Designing a minibinder against a 16S rRNA aminocarboxypropyltransferase

The binder covered a largely hydrophobic surface, edged with polar and charged side chains, on a 16S rRNA aminocarboxypropyltransferase from the TACK group of archaea. The site spanned a loop region and helices toward the target's C-terminus. All structures and binding effects described here were computed, and none was measured.

Target sequence: MDPVQLFVLHLHQCDPRKCTSLKLKRFGLVRLVGSPRRLPGGAIILTPFSRRVLNPSDRVTAVRRGIVAVDCSWNEIEVLRSLRLRGFGRRLPLLFAANPINYAKPHKLSTVEAFAAALYILGFEELADRLLSLFKWGPHFVSLNERLLSLYAKAKSESEVVDAERQIVRELLGG

Starting binder, 65 residues in three helices: MKISPLEGMLLQFYIFENLLGGVKEEEAKKTIEYFGLKITYEEAMEYFKENREKMKEILRKLLEQ

A model of the two together, with the target as the first chain:
Amino acid sequence: MDPVQLFVLHLHQCDPRKCTSLKLKRFGLVRLVGSPRRLPGGAIILTPFSRRVLNPSDRVTAVRRGIVAVDCSWNEIEVLRSLRLRGFGRRLPLLFAANPINYAKPHKLSTVEAFAAALYILGFEELADRLLSLFKWGPHFVSLNERLLSLYAKAKSESEVVDAERQIVRELLGG
Amino acid sequence: MKISPLEGMLLQFYIFENLLGGVKEEEAKKTIEYFGLKITYEEAMEYFKENREKMKEILRKLLEQ
Repeated sequence: MDPVQLFVLHLHQCDPRKCTSLKLKRFGLVRLVGSPRRLPGGAIILTPFSRRVLNPSDRVTAVRRGIVAVDCSWNEIEVLRSLRLRGFGRRLPLLFAANPINYAKPHKLSTVEAFAAALYILGFEELADRLLSLFKWGPHFVSLNERLLSLYAKAKSESEVVDAERQIVRELLGG
Repeated sequence: MKISPLEGMLLQFYIFENLLGGVKEEEAKKTIEYFGLKITYEEAMEYFKENREKMKEILRKLLEQ
């Protein structure tokens, strides 16, 4: 029994060789739905457009209602902005992609990386590792983001996550 | 902005160097292997030394986006 239920709003077909959400569904780790009305209400919704940053205080909501990711192409990102999903929108804090499509890019996470990051931040490391293990590059995501995930998971508030982001940016751009 | 696989690897080395205490040989070799690059660790580190400031600037642009 997984401690947190994971849902994907899947808006378009994707290339099976590149789409991480389809592999997650095939292994029974997420539920894909094609329409917003089939999502659980009150879930944590991972979206780049929220002003609220995911932080450990979101754990209770995630356990009770689940976590939703929206799987859409770059051309559809504006559709995501216009959607009004019922739940609590959260952006992920700064993290670096390891997936082969957006490797090294900040914030350009695949669906599996987004779920794994959320689960790490919320204290569900074993489930996060299970998701990532389905991808050859998956464990590398954790190695690349080791310090960031640790800082975010230890934060006691949303503001501490934001502060950690600012510190990381200052260290990376030094000067 | 588009970045090449080699530049992607070097950006990860930049992250290792600035946030994780250095580019550890084992992690660098894993990174080279994950992306299928046909270069040695020594060659990768030479490319990194030659391009460290370029990686910083690329990262600055990516973070501003």

Each step edited the best binder so far, called the working design, and was compared with it. Edits always refer to binder positions.

Step 1. Q12V/I15M changed the first helix. Gln12 had touched the target's Ala104, His140 and Leu144, hydrogen-bonding to the histidine, while Ile15 lay against target Phe96 and Leu144. Predicted affinity held, and neither edit was kept. Val12 retained only Leu144, and Met15 reproduced the isoleucine's contacts, suggesting that the hydrogen bond was dispensable here.

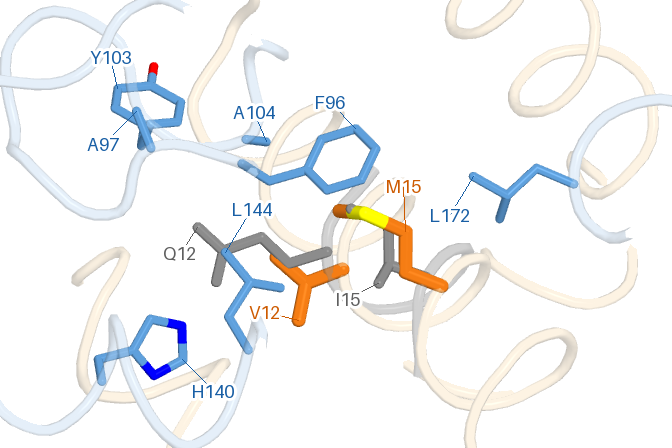
Q12V/I15M near Phe96, Ala104, His140 and Leu144, with old side chains gray, new ones orange and target residues blue. Throughout, dashed lines are the polar contacts of just the one model drawn; the text goes by what most predictions agree on, which may be fewer bonds.

Step 2. G8A added a methyl group in the first helix, where Gly8 had only grazed the target's Tyr103 and Ala104. The variant improved predicted binding and became the working design. Ala8 rested on Tyr103, binder Gln12 now hydrogen-bonded to that tyrosine, and binder Lys24 formed a salt bridge with target Glu146. Alanine probably helped by steadying the helix, and perhaps by filling a small gap.

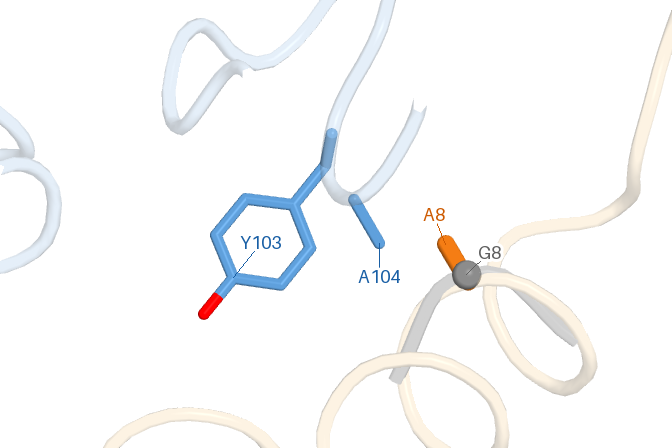
G8A beside target Tyr103 and Ala104.

Step 3. M1Q/Q12Y/F16Y replaced Met1, whose backbone bonded to target Lys105, Gln12, which bonded to target Tyr103, and Phe16, which lay on target Leu144. Modelled binding persisted unchanged, so the working design stayed. Gln1 kept the backbone bond, which needs no particular side chain. Tyr12 traded Tyr103 for Ala104 and Leu144, and Tyr16 stayed on Leu144. Gains and losses may have cancelled.

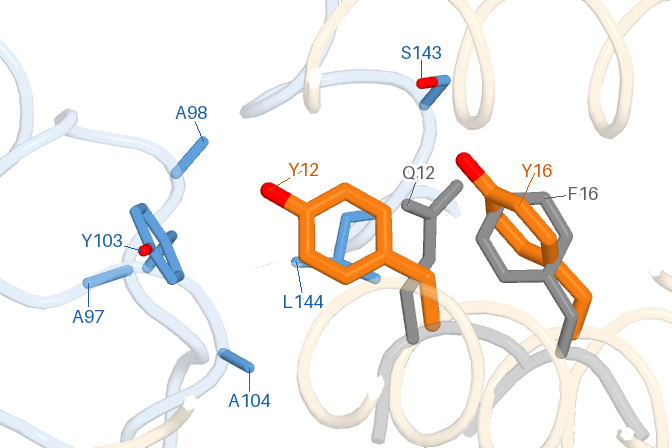
Q12Y/F16Y among target Tyr103, Ala104, Ser143 and Leu144.

Step 4. K56E/L62F altered the third helix. Lys56 had touched target Leu173 and bonded to its backbone, and Leu62 had rested on target Lys105 and Pro106. Predicted affinity decreased, and the pair was dropped. Glu56 scarcely reached the target, while Phe62 kept the leucine's partners. Either the lost bond or the bulkier ring could have been responsible.

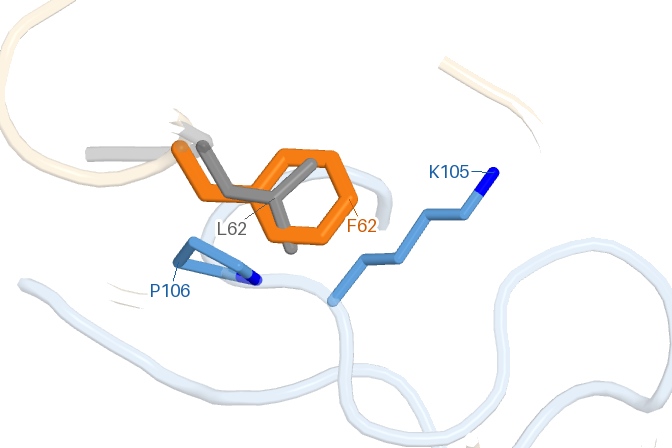
L62F beside target Lys105 and Pro106.

Step 5. F35A removed a second-helix ring that had lain against target Tyr103. This did essentially nothing to computed binding and was not kept. Ala35 still touched Tyr103, and binder Thr31 gained a backbone hydrogen bond to it, so the large ring appeared unnecessary.

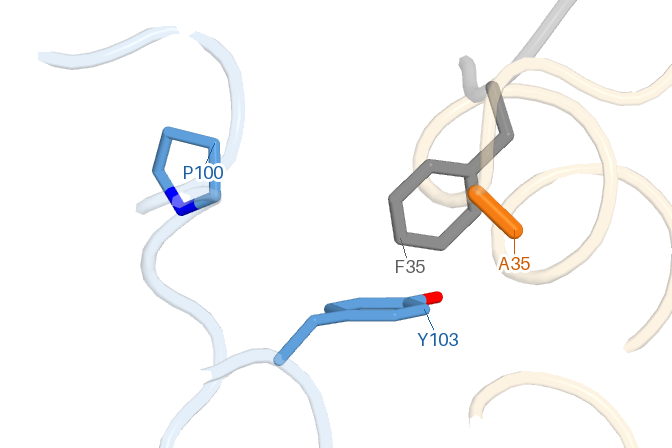
F35A near target Pro100 and Tyr103.

Step 6. Q12V/L20Y replaced Gln12, still bonded to target Tyr103, and Leu20, which leaned on target Arg147. Predicted binding improved, and both edits entered the working design. Val12 sat against Tyr103, while Tyr20 kept the Arg147 contact and hydrogen-bonded to the target backbone at Leu144, Glu146 and Arg147. Tyrosine offers both a packing surface and a polar tip, a plausible advantage here, although the edits were not separated.

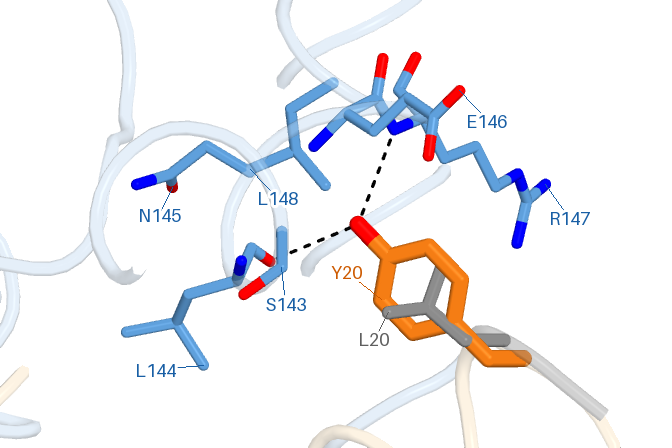
L20Y beside target Leu144, Glu146 and Arg147.

Step 7. L19Y enlarged a first-helix residue that had nestled against target Ile168 and Leu172, with its backbone bonded to target Arg147. As a result, predicted affinity fell sharply, and Leu19 stayed. Tyr19 reached Arg147, Leu148 and Glu171 and kept Ile168, but both it and binder Tyr14 lost their packing on Leu172. The ring probably fitted this aliphatic patch poorly despite touching more of the target.

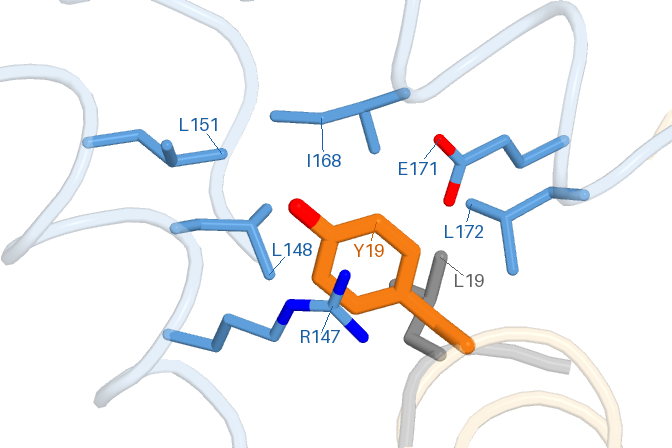
L19Y among target Arg147, Leu148, Ile168, Glu171 and Leu172.

Step 8. K2A/K56R changed Lys2, which only brushed target Lys105, and Lys56, which touched target Leu173 and bonded to its backbone. The effect on modelled binding was negligible, and neither edit was retained. Ala2 remained peripheral, and Arg56 touched Leu173 without the hydrogen bond, implying that this bond contributed little.

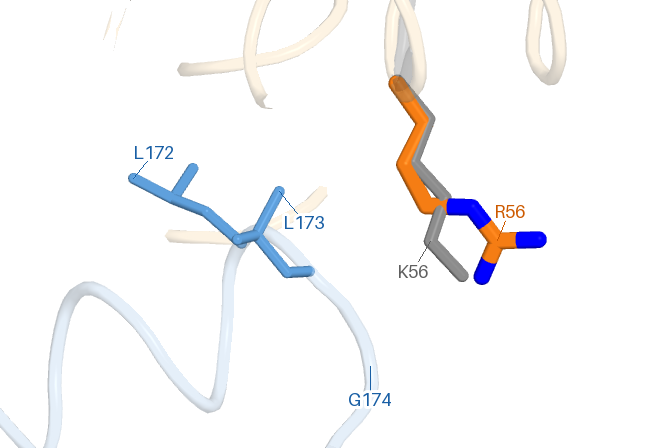
K56R near target Leu172, Leu173 and Gly174.

Step 9. F35Q put a polar side chain where Phe35 had touched target Tyr103. Predicted binding was unchanged, and the working design stood. Gln35 also lay on Tyr103, while binder Val12 gained target Ala104 and Leu144. Like alanine earlier, glutamine suggested that position 35 needed no aromatic ring.

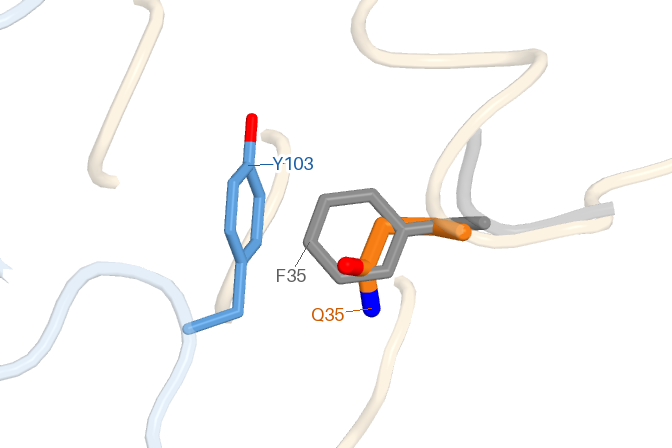
F35Q beside target Tyr103.

Step 10. Y41F removed a hydroxyl from a third-helix residue with no lasting target contact. Computed affinity held, and the edit was set aside. Phe41 was also clear of the target, which probably explains the indifference.

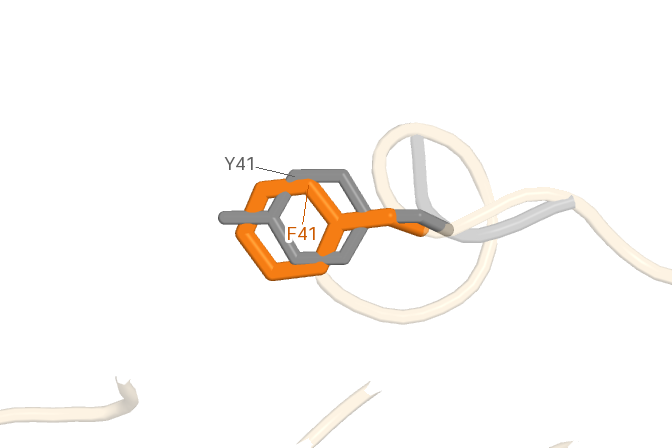
Y41F, with no target residue near enough to draw.

Step 11. M9A/N18V/Y34E replaced Met9, which had no stable target contact, Asn18, which skimmed target Glu171 and Leu172, and Tyr34, which touched target Tyr103 and Trp137 and bonded to the backbone of Ala98. The variant greatly reduced predicted binding and was discarded. The binder shifted position, and none of the new residues held a steady contact. Exchanging a well-seated ring for a charge was the likeliest cause, though the other edits may have disturbed the fold.

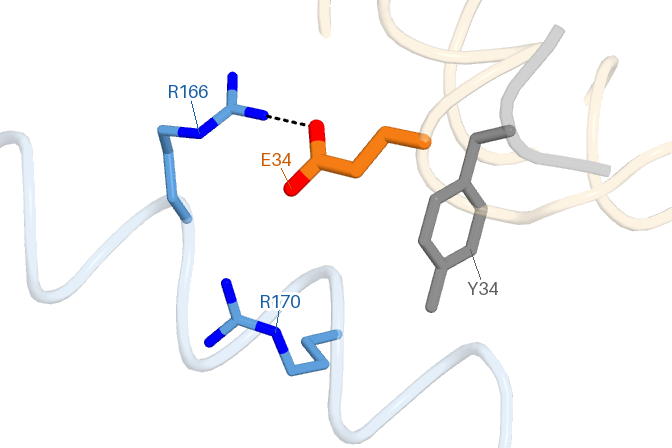
Y34E with target Arg166 and Arg170, the old binder overlaid on the new pose.

Step 12. K24P/T31S/F35Q changed the loop residue Lys24 and the second-helix residue Thr31, neither then in steady contact, along with Phe35 on target Tyr103. Predicted binding improved, and all three edits joined the working design. Ser31 touched and hydrogen-bonded to Tyr103, Gln35 stayed against it, and Pro24 made no lasting contact. Since F35Q alone had been neutral, the serine's bond or a loop stiffened by proline may have helped, as might the combination.

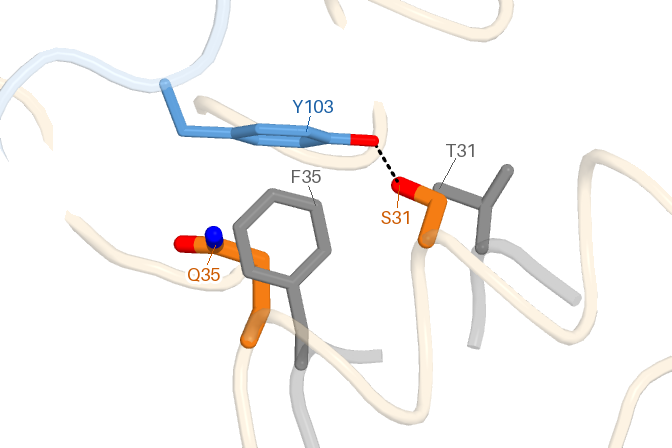
F35Q and T31S around target Tyr103.

Step 13. R60E reversed the charge of a third-helix residue resting on target Leu173. Modelled affinity held, and Arg60 was retained. Glu60 touched the same leucine, suggesting that the contact relied on the side chain's hydrocarbon stem more than its charge.

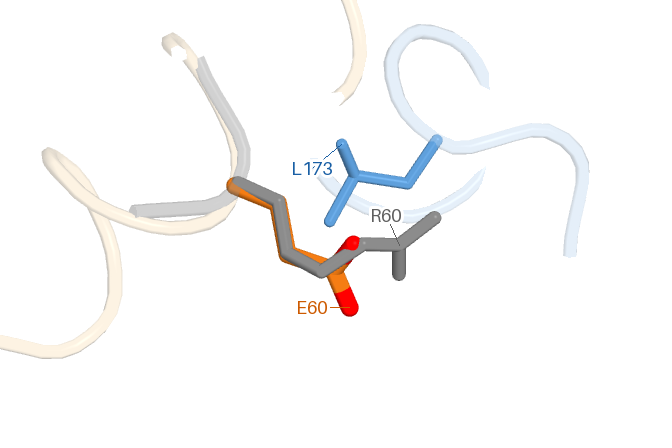
R60E beside target Leu173.

Step 14. V12Q/F16Y/S31I changed three residues. On the target, Val12 had touched Tyr103, Ala104 and Leu144, Phe16 had touched His140, Ser143 and Leu144, and Ser31 had bonded to Tyr103. The variant reduced predicted binding and was dropped. Gln12 bonded to His140 and Tyr16 to Ser143, while Ile31 moved onto His140. Positions 12 and 31 both left Tyr103, a loss the new hydrogen bonds apparently did not offset.

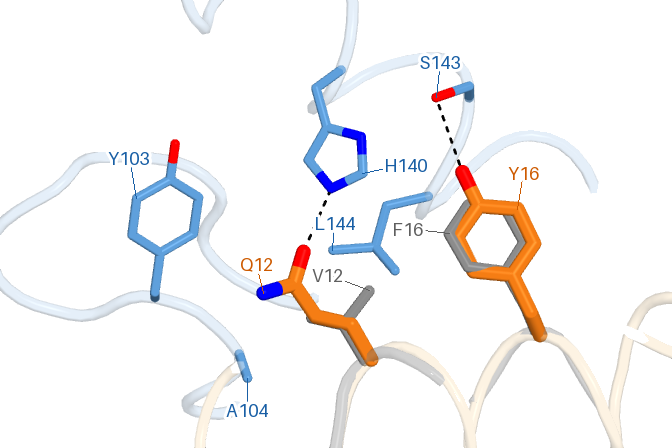
V12Q/F16Y among target Tyr103, Ala104, His140, Ser143 and Leu144.

Step 15. L19A/K30P/Q35R replaced Leu19 on target Ile168 and Leu172, Lys30 at the fringe of target His140, and Gln35 on target Tyr103. Predicted binding deteriorated severely, and the edits were rejected. The binder could not be placed reliably, so its new contacts were unknown. Alanine may have left the hydrophobic patch unfilled, and proline may have broken the second helix, but no edit was isolated.

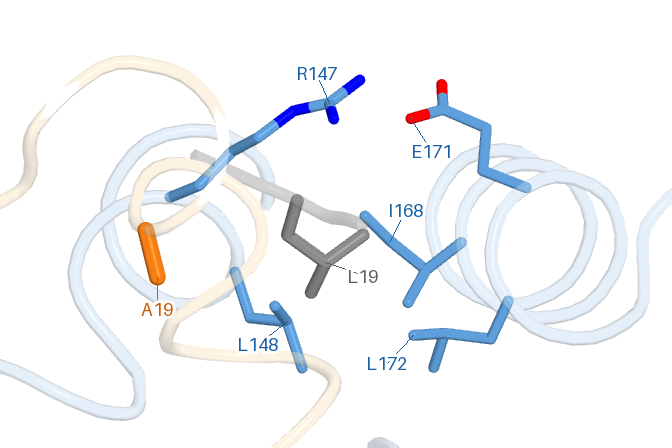
L19A near target Ile168 and Leu172, the variant overlaid on the earlier design's pose.

Step 16. A8Y/F16L enlarged Ala8, by then only grazing target Tyr103 and Ala104, and shrank Phe16, which spanned target His140, Ser143 and Leu144. Predicted affinity decreased, so neither edit was kept. Tyr8 pressed on Tyr103, Ala104 and Lys105, while binder Met1 and Ile3 lost Lys105, and Leu16 kept only Leu144. Crowding at position 8, reduced coverage at 16, or both could explain the decline.

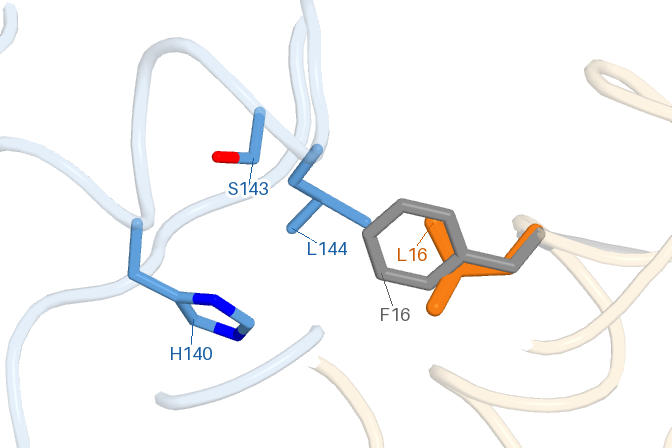
F16L beside target His140, Ser143 and Leu144.

Step 17. E33Q/K56E changed Glu33, salt-bridged to target Lys136, and Lys56, which touched and bonded to target Leu173. The variant left computed binding essentially unchanged and was not adopted. Gln33 hardly reached Lys136, and Glu56 touched Leu173 without bonding, so both polar links seemed expendable. This cast suspicion on L62F in step 4, although the surrounding design had since changed.

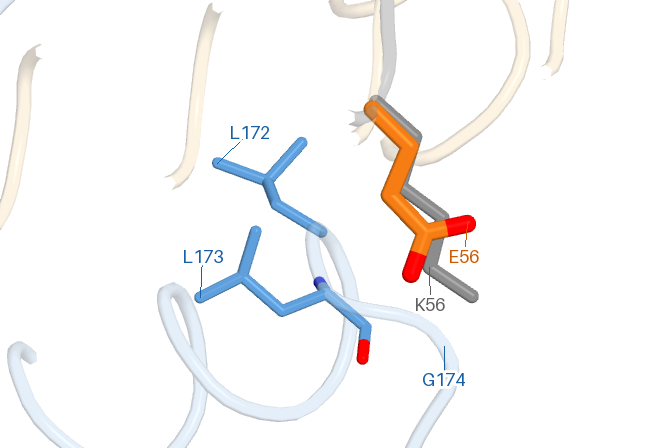
K56E near target Leu172, Leu173 and Gly174.

The best design came from step 12 and carried G8A/Q12V/L20Y/K24P/T31S/F35Q. It was predicted to bind far better than the starting binder, with a confidently modelled interface.

Final sequence: MKISPLEAMLLVFYIFENLYGGVPEEEAKKSIEYQGLKITYEEAMEYFKENREKMKEILRKLLEQ

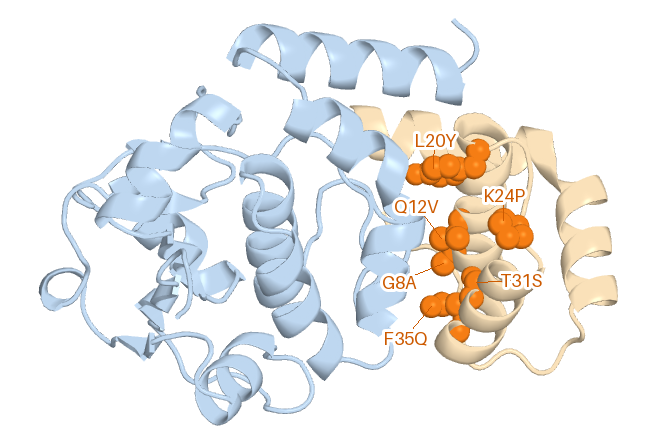
The final complex, with the target pale blue, the binder pale orange and side chains differing from the start as orange spheres.

The predictions favored a hydrophobic first helix, with binder Leu19 on target Ile168 and Leu172, Ile15 on Phe96 and Leu144, and Phe16 across His140 to Leu144. Tyrosines supplied both packing and bonds to the target backbone, at binder position 20 near Arg147 and position 34 near Trp137. Around target Tyr103, compact side chains were favored, namely binder Ala8, Val12 and Ser31. Binder Leu59, Leu62 and Leu63 covered the target surface from Pro106 to Leu173, while positions 33, 35, 56 and 60 tolerated some substitution.

The clearest thing to avoid was tyrosine at binder position 19. With less certainty, because they came in combinations, the predictions also disfavored alanine at 19, glutamate at 34, proline at 30, isoleucine at 31, leucine at 16, and bulky rings at 8 or 62.